The target is a NUDIX domain-containing protein from Clostridia, and the chain modelled here may be only one domain of it. NUDIX proteins are typically hydrolases that act on nucleotide-like substrates.

Target sequence: MLFLERRGTLEIRFFPVNSIQSNILQIAVIFTIYNGQMVFVKNNGRNGWEMPGGHREKGEDINITASRELCEETGASKFFIKPLCDYSVTSCDNTGYGRLFYAEVFEKEKINDSEVEELKLFTKVPVNLMFSEVQGALLNKVFTLIDTNGLNYE

The binder is a nanobody of 122 residues, numbered sequentially along the chain as shown rather than by an antibody scheme.

Starting nanobody sequence: QVQLQESGGGSVQAGGSLTLSCAASGYTFSKYAMGWFRQAPGKENEGVAAIGRIGGFATYADSVKGRFTISRDNAKDTVYLRMNSLKPEDTAIYYCASGHFTGLNAGSDSYWGQGTQVTVSS

Predicted starting complex, target first:
């Protein structure tokens, strides 16, 4: 067990990559850097910012989901993407599973995804996050991993 | 002219160590990800390790995890592969690549080096 964090009525747990079977993983969430800034998107009908991401399609490998959603939501055409960890979110008796990814976008094109209303670059985590309890925990995990690996220690 | 030049290959006994280097020139090295790939005789090319442009996060093949370490020095335009606890099955020609990566899969427009031989004898 990598990390246990309780936020409000939710229990969020972190696991090493591949701890959860691929066919159980429902969503890919991608912490994305472009031009030194974090990428967040605002989807149609929502009033808050989200990291790029989306649901796994039937028969799709979750790592393919991550690359597909990154391209669709940000227009990324050249990038580096890798998984960081698996996670679960439990509310009452219901548990959902996802994989958290890190991506660096080198080149991007115009977004052709009608579900994305706006894409914006941030130097600090946006105040108005969709699903703030889950995204807050995921961002915290990313920042912990960044600090542990020390972006400048190499 | 983009050039990637591997070095540091050679012969070593099982259990030994080698460090490969790949010097890059002819483009902005720090703009792209780097990776190491290998091909043994009669086998397909496989990804070994990949690292993002800023050097903090890396991906490894399961067969080398815990034994190999990829790193990069953007000031010297060089990527490294430190190989410890070498096994005969690590014998291959090792190639560095520069471009974009999904895990250990290089984009079709990646630049490739010429390769350096690593031979591990039992």
């Amino acid at each position: 067990m990598l990390f246990l964090e309780r936020r409000g009525t939710l229990e969020i747990r972190f696991f090493p990559v591949n701890s959860i079977q691929s066919n159980i993983l429902q969503i890919a969430v991608i912490f994305t850097i472009y031009n030194g800034q974090m990428v967040f998107v605002k989807n149609n009908g929502r009033n808050g910012w989200e990291m790029p991401g989306g649901h796994r399609e039937k028969g799709e490998d979750i790592n393919i989901t991550a690359s597909r959603e990154l391209c669709e939501e940000t227009g990324a055409s050249k990038f580096f993407i890798k998984p960081l960890c698996d996670y679960s979110v439990t509310s009452c008796d219901n548990t959902g599973y996802g994989r958290l990814f890190y991506a660096e976008v080198f080149e991007k094109e115009k977004i052709n995804d009608s579900e994305v209303e706006e894409l914006k670059l941030f130097t600090k985590v946006p105040v108005n996050l969709m699903f703030s309890e889950v995204q807050g925990a995921l961002l915290n995990k990313v920042f912990t991993l960044i600090d542990t690996n020390g972006l400048n220690y190499e | 002219q983009v050039q990637l030049q591997e070095s540091g290959g050679g012969s070593v006994q099982a259990g030994g160590s080698l460090t490969l280097s790949c010097a890059a020139s002819g483009y902005t090295f720090s703009k792209y990800a780097m990776g190491w790939f290998r091909q043994a005789p009669g086998k397909e090319n496989e990804g070994v390790a990949a690292i993002g442009r800023i050097g903090g996060f890396a991906t490894y093949a399961d067969s080398v995890k815990g034994r190999f370490t990829i790193s990069r020095d953007n000031a010297k335009d060089t990527v490294y592969l430190r190989m410890n606890s070498l096994k005969p099955e690590d014998t291959a020609i090792y190639y560095c690549a520069s471009g974009h990566f999904t895990g250990l899969n290089a984009g079709s427009d990646s630049y490739w080096g010429q390769g350096t031989q690593v031979t591990v004898s039992s």

The site on the target is largely an exposed β-strand surface. Target strand residues K78, F79, F80, I81, K82 and L84 lie beside Y102, E104, F106 and E107, and the helix residues L145 and I146 border one side. The surface is thus greasy and aromatic in places, with lysines and acids among the hydrophobic residues. In the starting design, CDR3 of the nanobody runs along the target strand, with backbone hydrogen bonds from F101 to F79 and I81 and from G103 to I81, while D109 forms a salt bridge with K78. CDR1 contributes Y32 and A33, which meet F106 and F80. CDR2 contributes R53, I54, F57 and A58, which cover E104, Y102, K82, L84 and the helix. Every structure and every ranking described here is computed by a structure prediction model, and none has been tested at the bench.

The first candidate carries G56D, in CDR2 of the nanobody. G56 has only marginal contact with the target, near N149, L151 and Y153. The change is predicted to be severely damaging, and the working design stays as it is. The model no longer places the complex confidently, so no contacts can be read for D56. Aspartate brings both bulk and negative charge where glycine has no side chain, and either may be the problem.

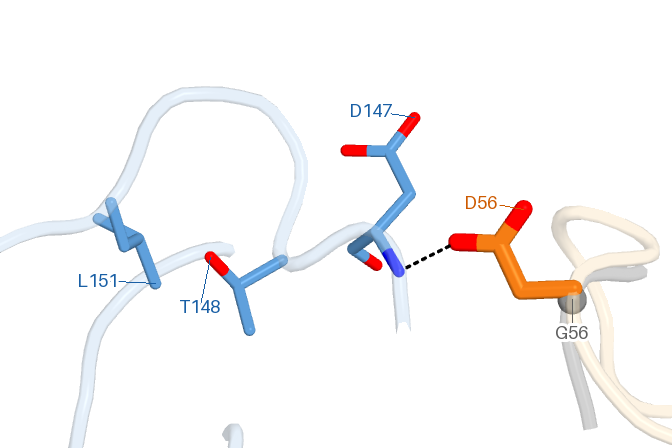
Close-up of G56D, with the old side chain in gray, the new one in orange and target residues D147, T148 and L151 in blue. In every panel, a dashed line is a polar contact in that particular model; the text counts only contacts that most of the models share.

The next candidate tests F57T, also in CDR2. F57 is a broad hydrophobic contact, packing against K82, L84, Y102, L145 and I146 of the target. Predicted affinity is essentially unchanged, and F57 is kept. T57 retains only the contact with Y102, while the nanobody's F101 now also packs against F80. That added contact may offset part of the loss, though the contacts alone do not show why so much lost packing costs so little.

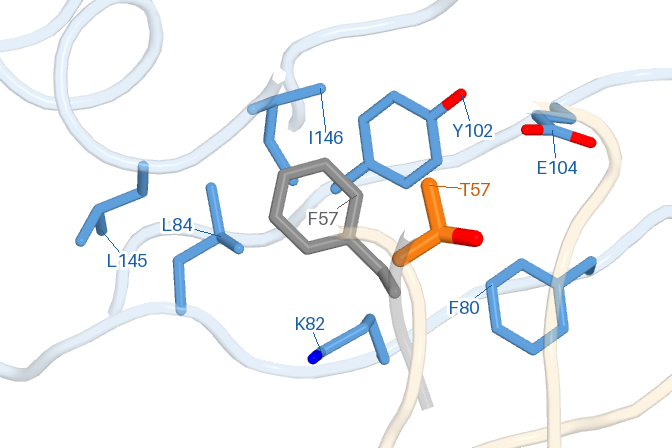
Close-up of F57T beside target residues F80, K82, L84, Y102, E104, L145 and I146.

In CDR3, H100R replaces a histidine that packs against K78, F79 and F106 of the target. Predicted affinity decreases sharply, and H100 remains in the working design. The pose is no longer confident, so the position of R100 cannot be trusted. A likely reason is charge: arginine puts a firm positive charge close to the target's K78, which is also positive.

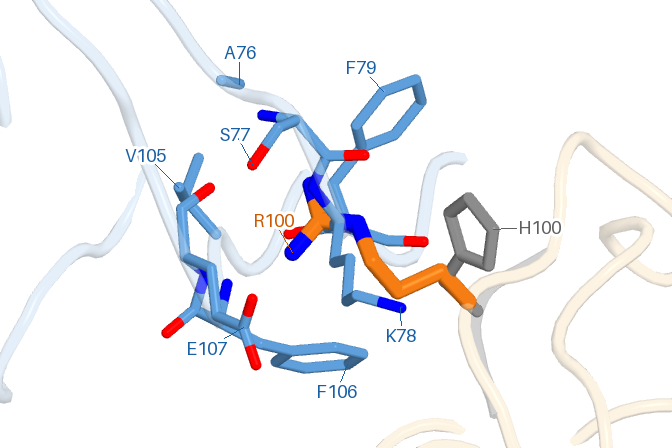
Close-up of H100R, laid onto the earlier design's pose, with target residues A76, S77, K78, F79, V105, F106 and E107.

G52P changes a CDR2 glycine that only grazes F80 and E104. This change is predicted to be damaging, by a plain margin, and is not carried forward. P52 does pack against F80, as does the nanobody's F101, but I54 loses its packing on E104. Proline is much more rigid than glycine, so it probably disturbs the loop around it, and the extra contacts with F80 do not make up for that.

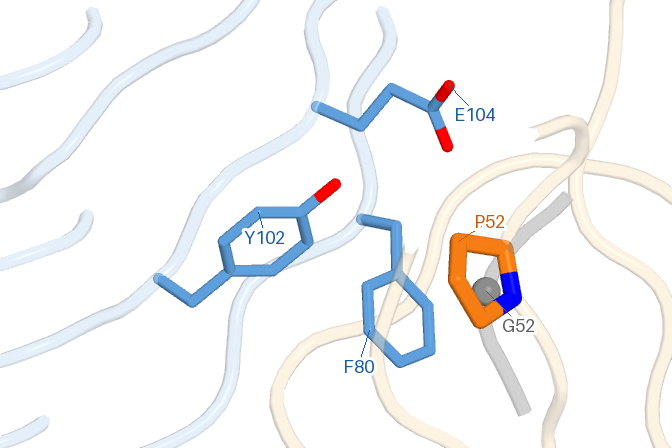
Close-up of G52P with target residues F80, Y102 and E104.

A50W places the largest natural side chain at a CDR2 position where alanine lightly touches F80. The model predicts a large loss of affinity, and A50 stays. No reliable pose is returned for W50. The simplest inference is size: a small residue that sits close to the target strand is replaced by one that probably cannot be accommodated there.

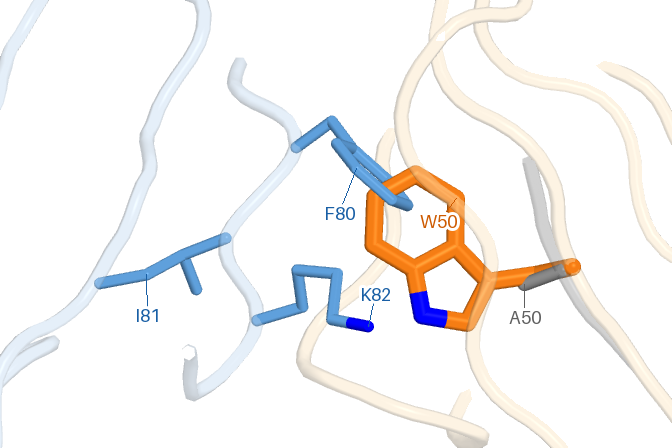
Close-up of A50W, laid onto the earlier design's pose, with target residues F80, I81 and K82.

R53L alters a CDR2 residue with two roles. The backbone of R53 hydrogen-bonds to E104, and its side chain packs against F106. Predicted affinity decreases plainly, and the working design keeps R53. The interface is not confidently modelled with L53, so it is unclear which of the old contacts survive. Leucine is greasy and cannot hydrogen-bond through its side chain, which may suit a neighborhood containing the acidic E104 poorly.

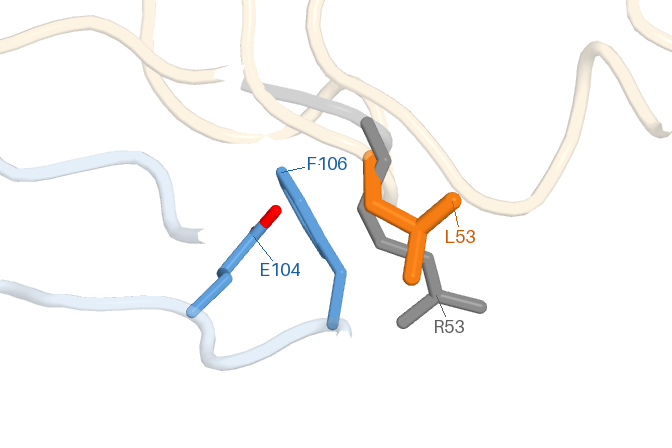
Close-up of R53L with target residues E104 and F106.

Y32F, in CDR1, removes a single hydroxyl group. Y32 packs against the target's F106 and hydrogen-bonds to E107. For so small a change the predicted damage is large, and Y32 is retained. The model does not settle on a confident pose for F32. Phenylalanine keeps the aromatic ring but cannot hydrogen-bond through its side chain, so losing the link to E107 is a reasonable, though unproven, explanation.

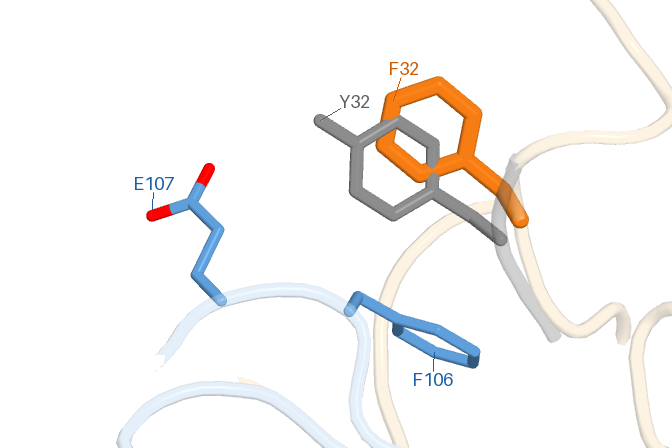
Close-up of Y32F with target residues F106 and E107.

With I51K, a CDR2 isoleucine that makes slight contact with F80 becomes a lysine. The change is predicted to be damaging, again by a plain margin, so I51 stays. K51 still has only a slight contact with F80, and elsewhere the nanobody's K31 gains a salt bridge with E107 of the target. That new salt bridge evidently does not compensate. Putting a charge in place of a hydrophobic side chain near F80 is the probable cost.

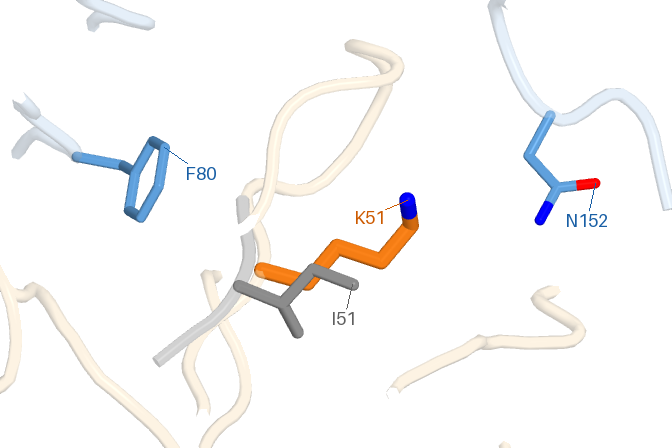
Close-up of I51K with target residues F80 and N152.

G99T adds a small, polar side chain to CDR3, just before H100. G99 itself makes only a faint contact with F106. Predicted affinity increases by a large margin, and the working design now carries G99T. T99 makes light contact with K78 as well as F106, which is too little to explain a gain of this size. Threonine is less flexible than glycine and may steady the loop, but the contacts do not show it.

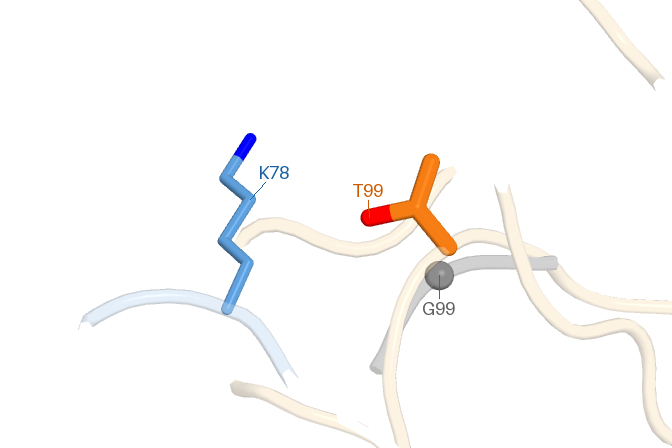
Close-up of G99T with target residue K78.

From this new working design, A33V enlarges a CDR1 alanine that packs against F80 and F106. The change is predicted to be strongly damaging, and A33 is kept. No confident pose is found for V33. Valine is as hydrophobic as the site would seem to favor, so the likelier difficulty is its extra bulk in a closely packed spot between the nanobody and two target phenylalanines.

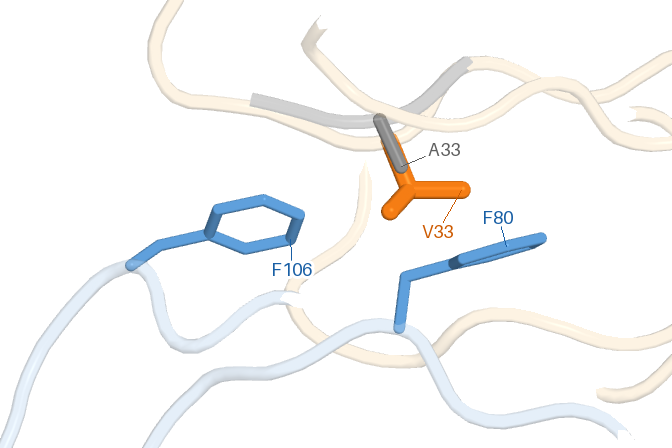
Close-up of A33V, laid onto the earlier design's pose, with target residues F80 and F106.

G55F gives CDR2 an aromatic side chain where glycine has no steady contact with the target. It is predicted to be advantageous, by a plain margin, and joins G99T in the working design. F55 packs against Y102 and I146. An aromatic, hydrophobic residue suits these two neighbors, so the new packing is a plausible source of the gain.

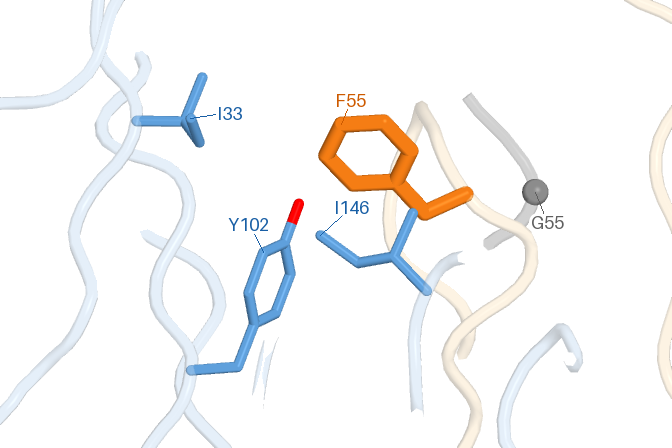
Close-up of G55F, with the old nanobody laid onto the new pose, beside target residues I33, Y102 and I146.

H100Q returns to the CDR3 histidine, which still packs against K78, F79 and F106. The change is predicted to be tolerated, with affinity about the same, and H100 is kept. Q100 holds its packing on K78 and F79 but loses F106. Glutamine is polar and uncharged, so unlike arginine it adds no positive charge beside K78, which may be why the two substitutions fare so differently.

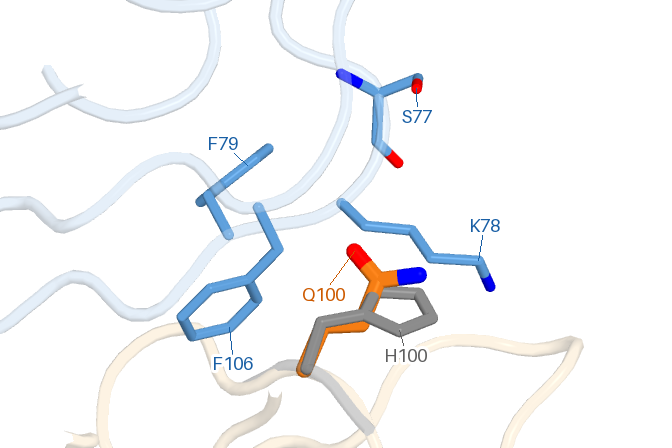
Close-up of H100Q with target residues S77, K78, F79 and F106.

A50E revisits the CDR2 alanine beside F80, this time with an acidic side chain. Predicted affinity falls steeply, and A50 stays in place. As with tryptophan at this position, no confident pose emerges. Glutamate and tryptophan differ in chemistry but are both much larger than alanine, so lack of room is the inference that fits both; the charge near F80 may add to it.

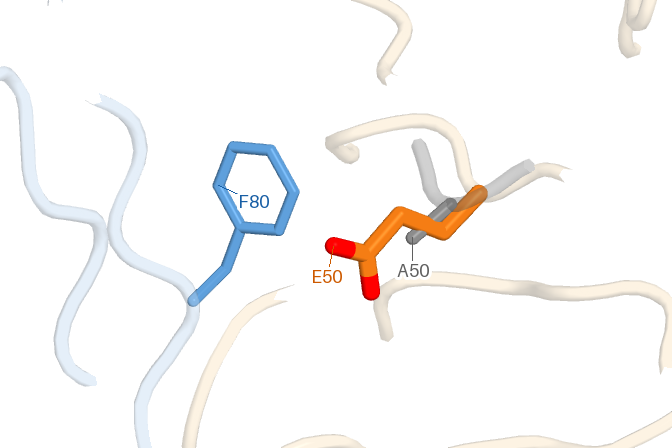
Close-up of A50E with target residue F80.

I54S swaps a CDR2 isoleucine that packs against E104 and also hydrogen-bonds to it through its backbone. Predicted affinity barely moves, and the working design keeps I54. S54 preserves the backbone hydrogen bond and exchanges the packing for a second hydrogen bond to E104, made by its side chain. One interaction seems to stand in for the other.

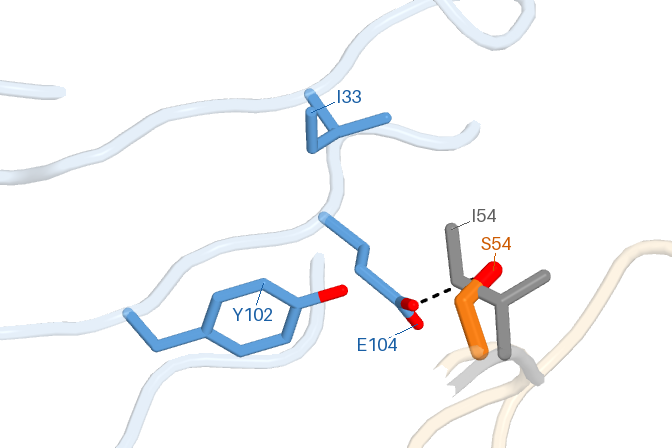
Close-up of I54S with target residues I33, Y102 and E104.

R53S puts a small polar residue at the CDR2 position where arginine hydrogen-bonds to E104 through its backbone and packs against F106. Predicted affinity increases by a plain margin, and the change is adopted. S53 keeps the backbone hydrogen bond and adds one from its side chain to E104, while the packing on F106 is lost. Serine can hydrogen-bond to the acid where leucine cannot, which fits the opposite outcomes of the two changes.

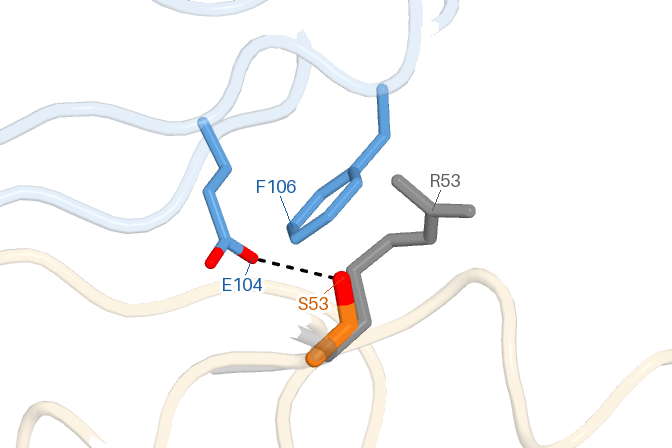
Close-up of R53S with target residues E104 and F106.

This is the best design overall. It combines G99T, G55F and R53S, and its predicted affinity is far higher than that of the starting nanobody.

Final nanobody sequence: QVQLQESGGGSVQAGGSLTLSCAASGYTFSKYAMGWFRQAPGKENEGVAAIGSIFGFATYADSVKGRFTISRDNAKDTVYLRMNSLKPEDTAIYYCASTHFTGLNAGSDSYWGQGTQVTVSS

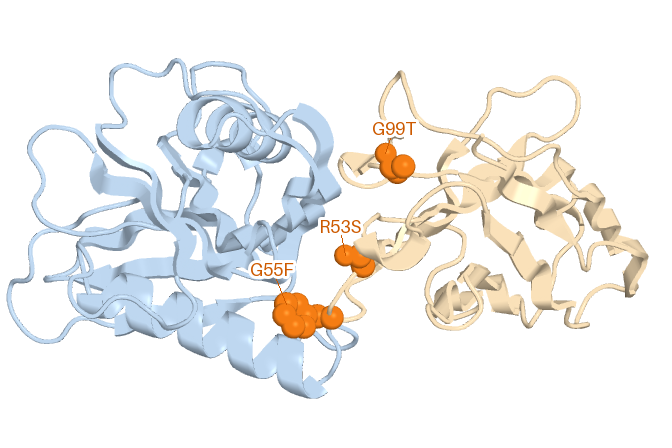
The whole final complex, with the target in pale blue, the nanobody in pale orange and the side chains that differ from the start shown as orange spheres.

In the confidently modelled final complex, this target is met by a CDR3 that pairs with its strand through F101 and G103, a salt bridge from D109 to K78, and a CDR2 that covers E104, Y102 and the nearby helix. None of those three CDR3 residues is varied here, so their importance is inferred from contacts alone.

The predictions favor small residues where the nanobody lies close to F80: alanine at 33 and 50, since every larger side chain tried there is strongly damaging. They favor hydrophobic isoleucine over lysine at 51, and glycine over proline at 52 or aspartate at 56. Facing E104, a small side chain able to hydrogen-bond looks best at 53, while 54 accepts either isoleucine or serine. An aromatic residue at 55 suits Y102 and I146. F57 makes broad contacts, yet threonine is tolerated there in the starting design, so its packing may matter less than it appears.

At 100, histidine or neutral glutamine is acceptable, but arginine beside K78 is best avoided. Threonine at 99 is strongly favored for reasons the contacts leave open. Tyrosine at 32 is preferred to phenylalanine, with one caution: the final model keeps its packing on F106 but no longer shows the hydrogen bond to E107, so the explanation for that preference remains uncertain.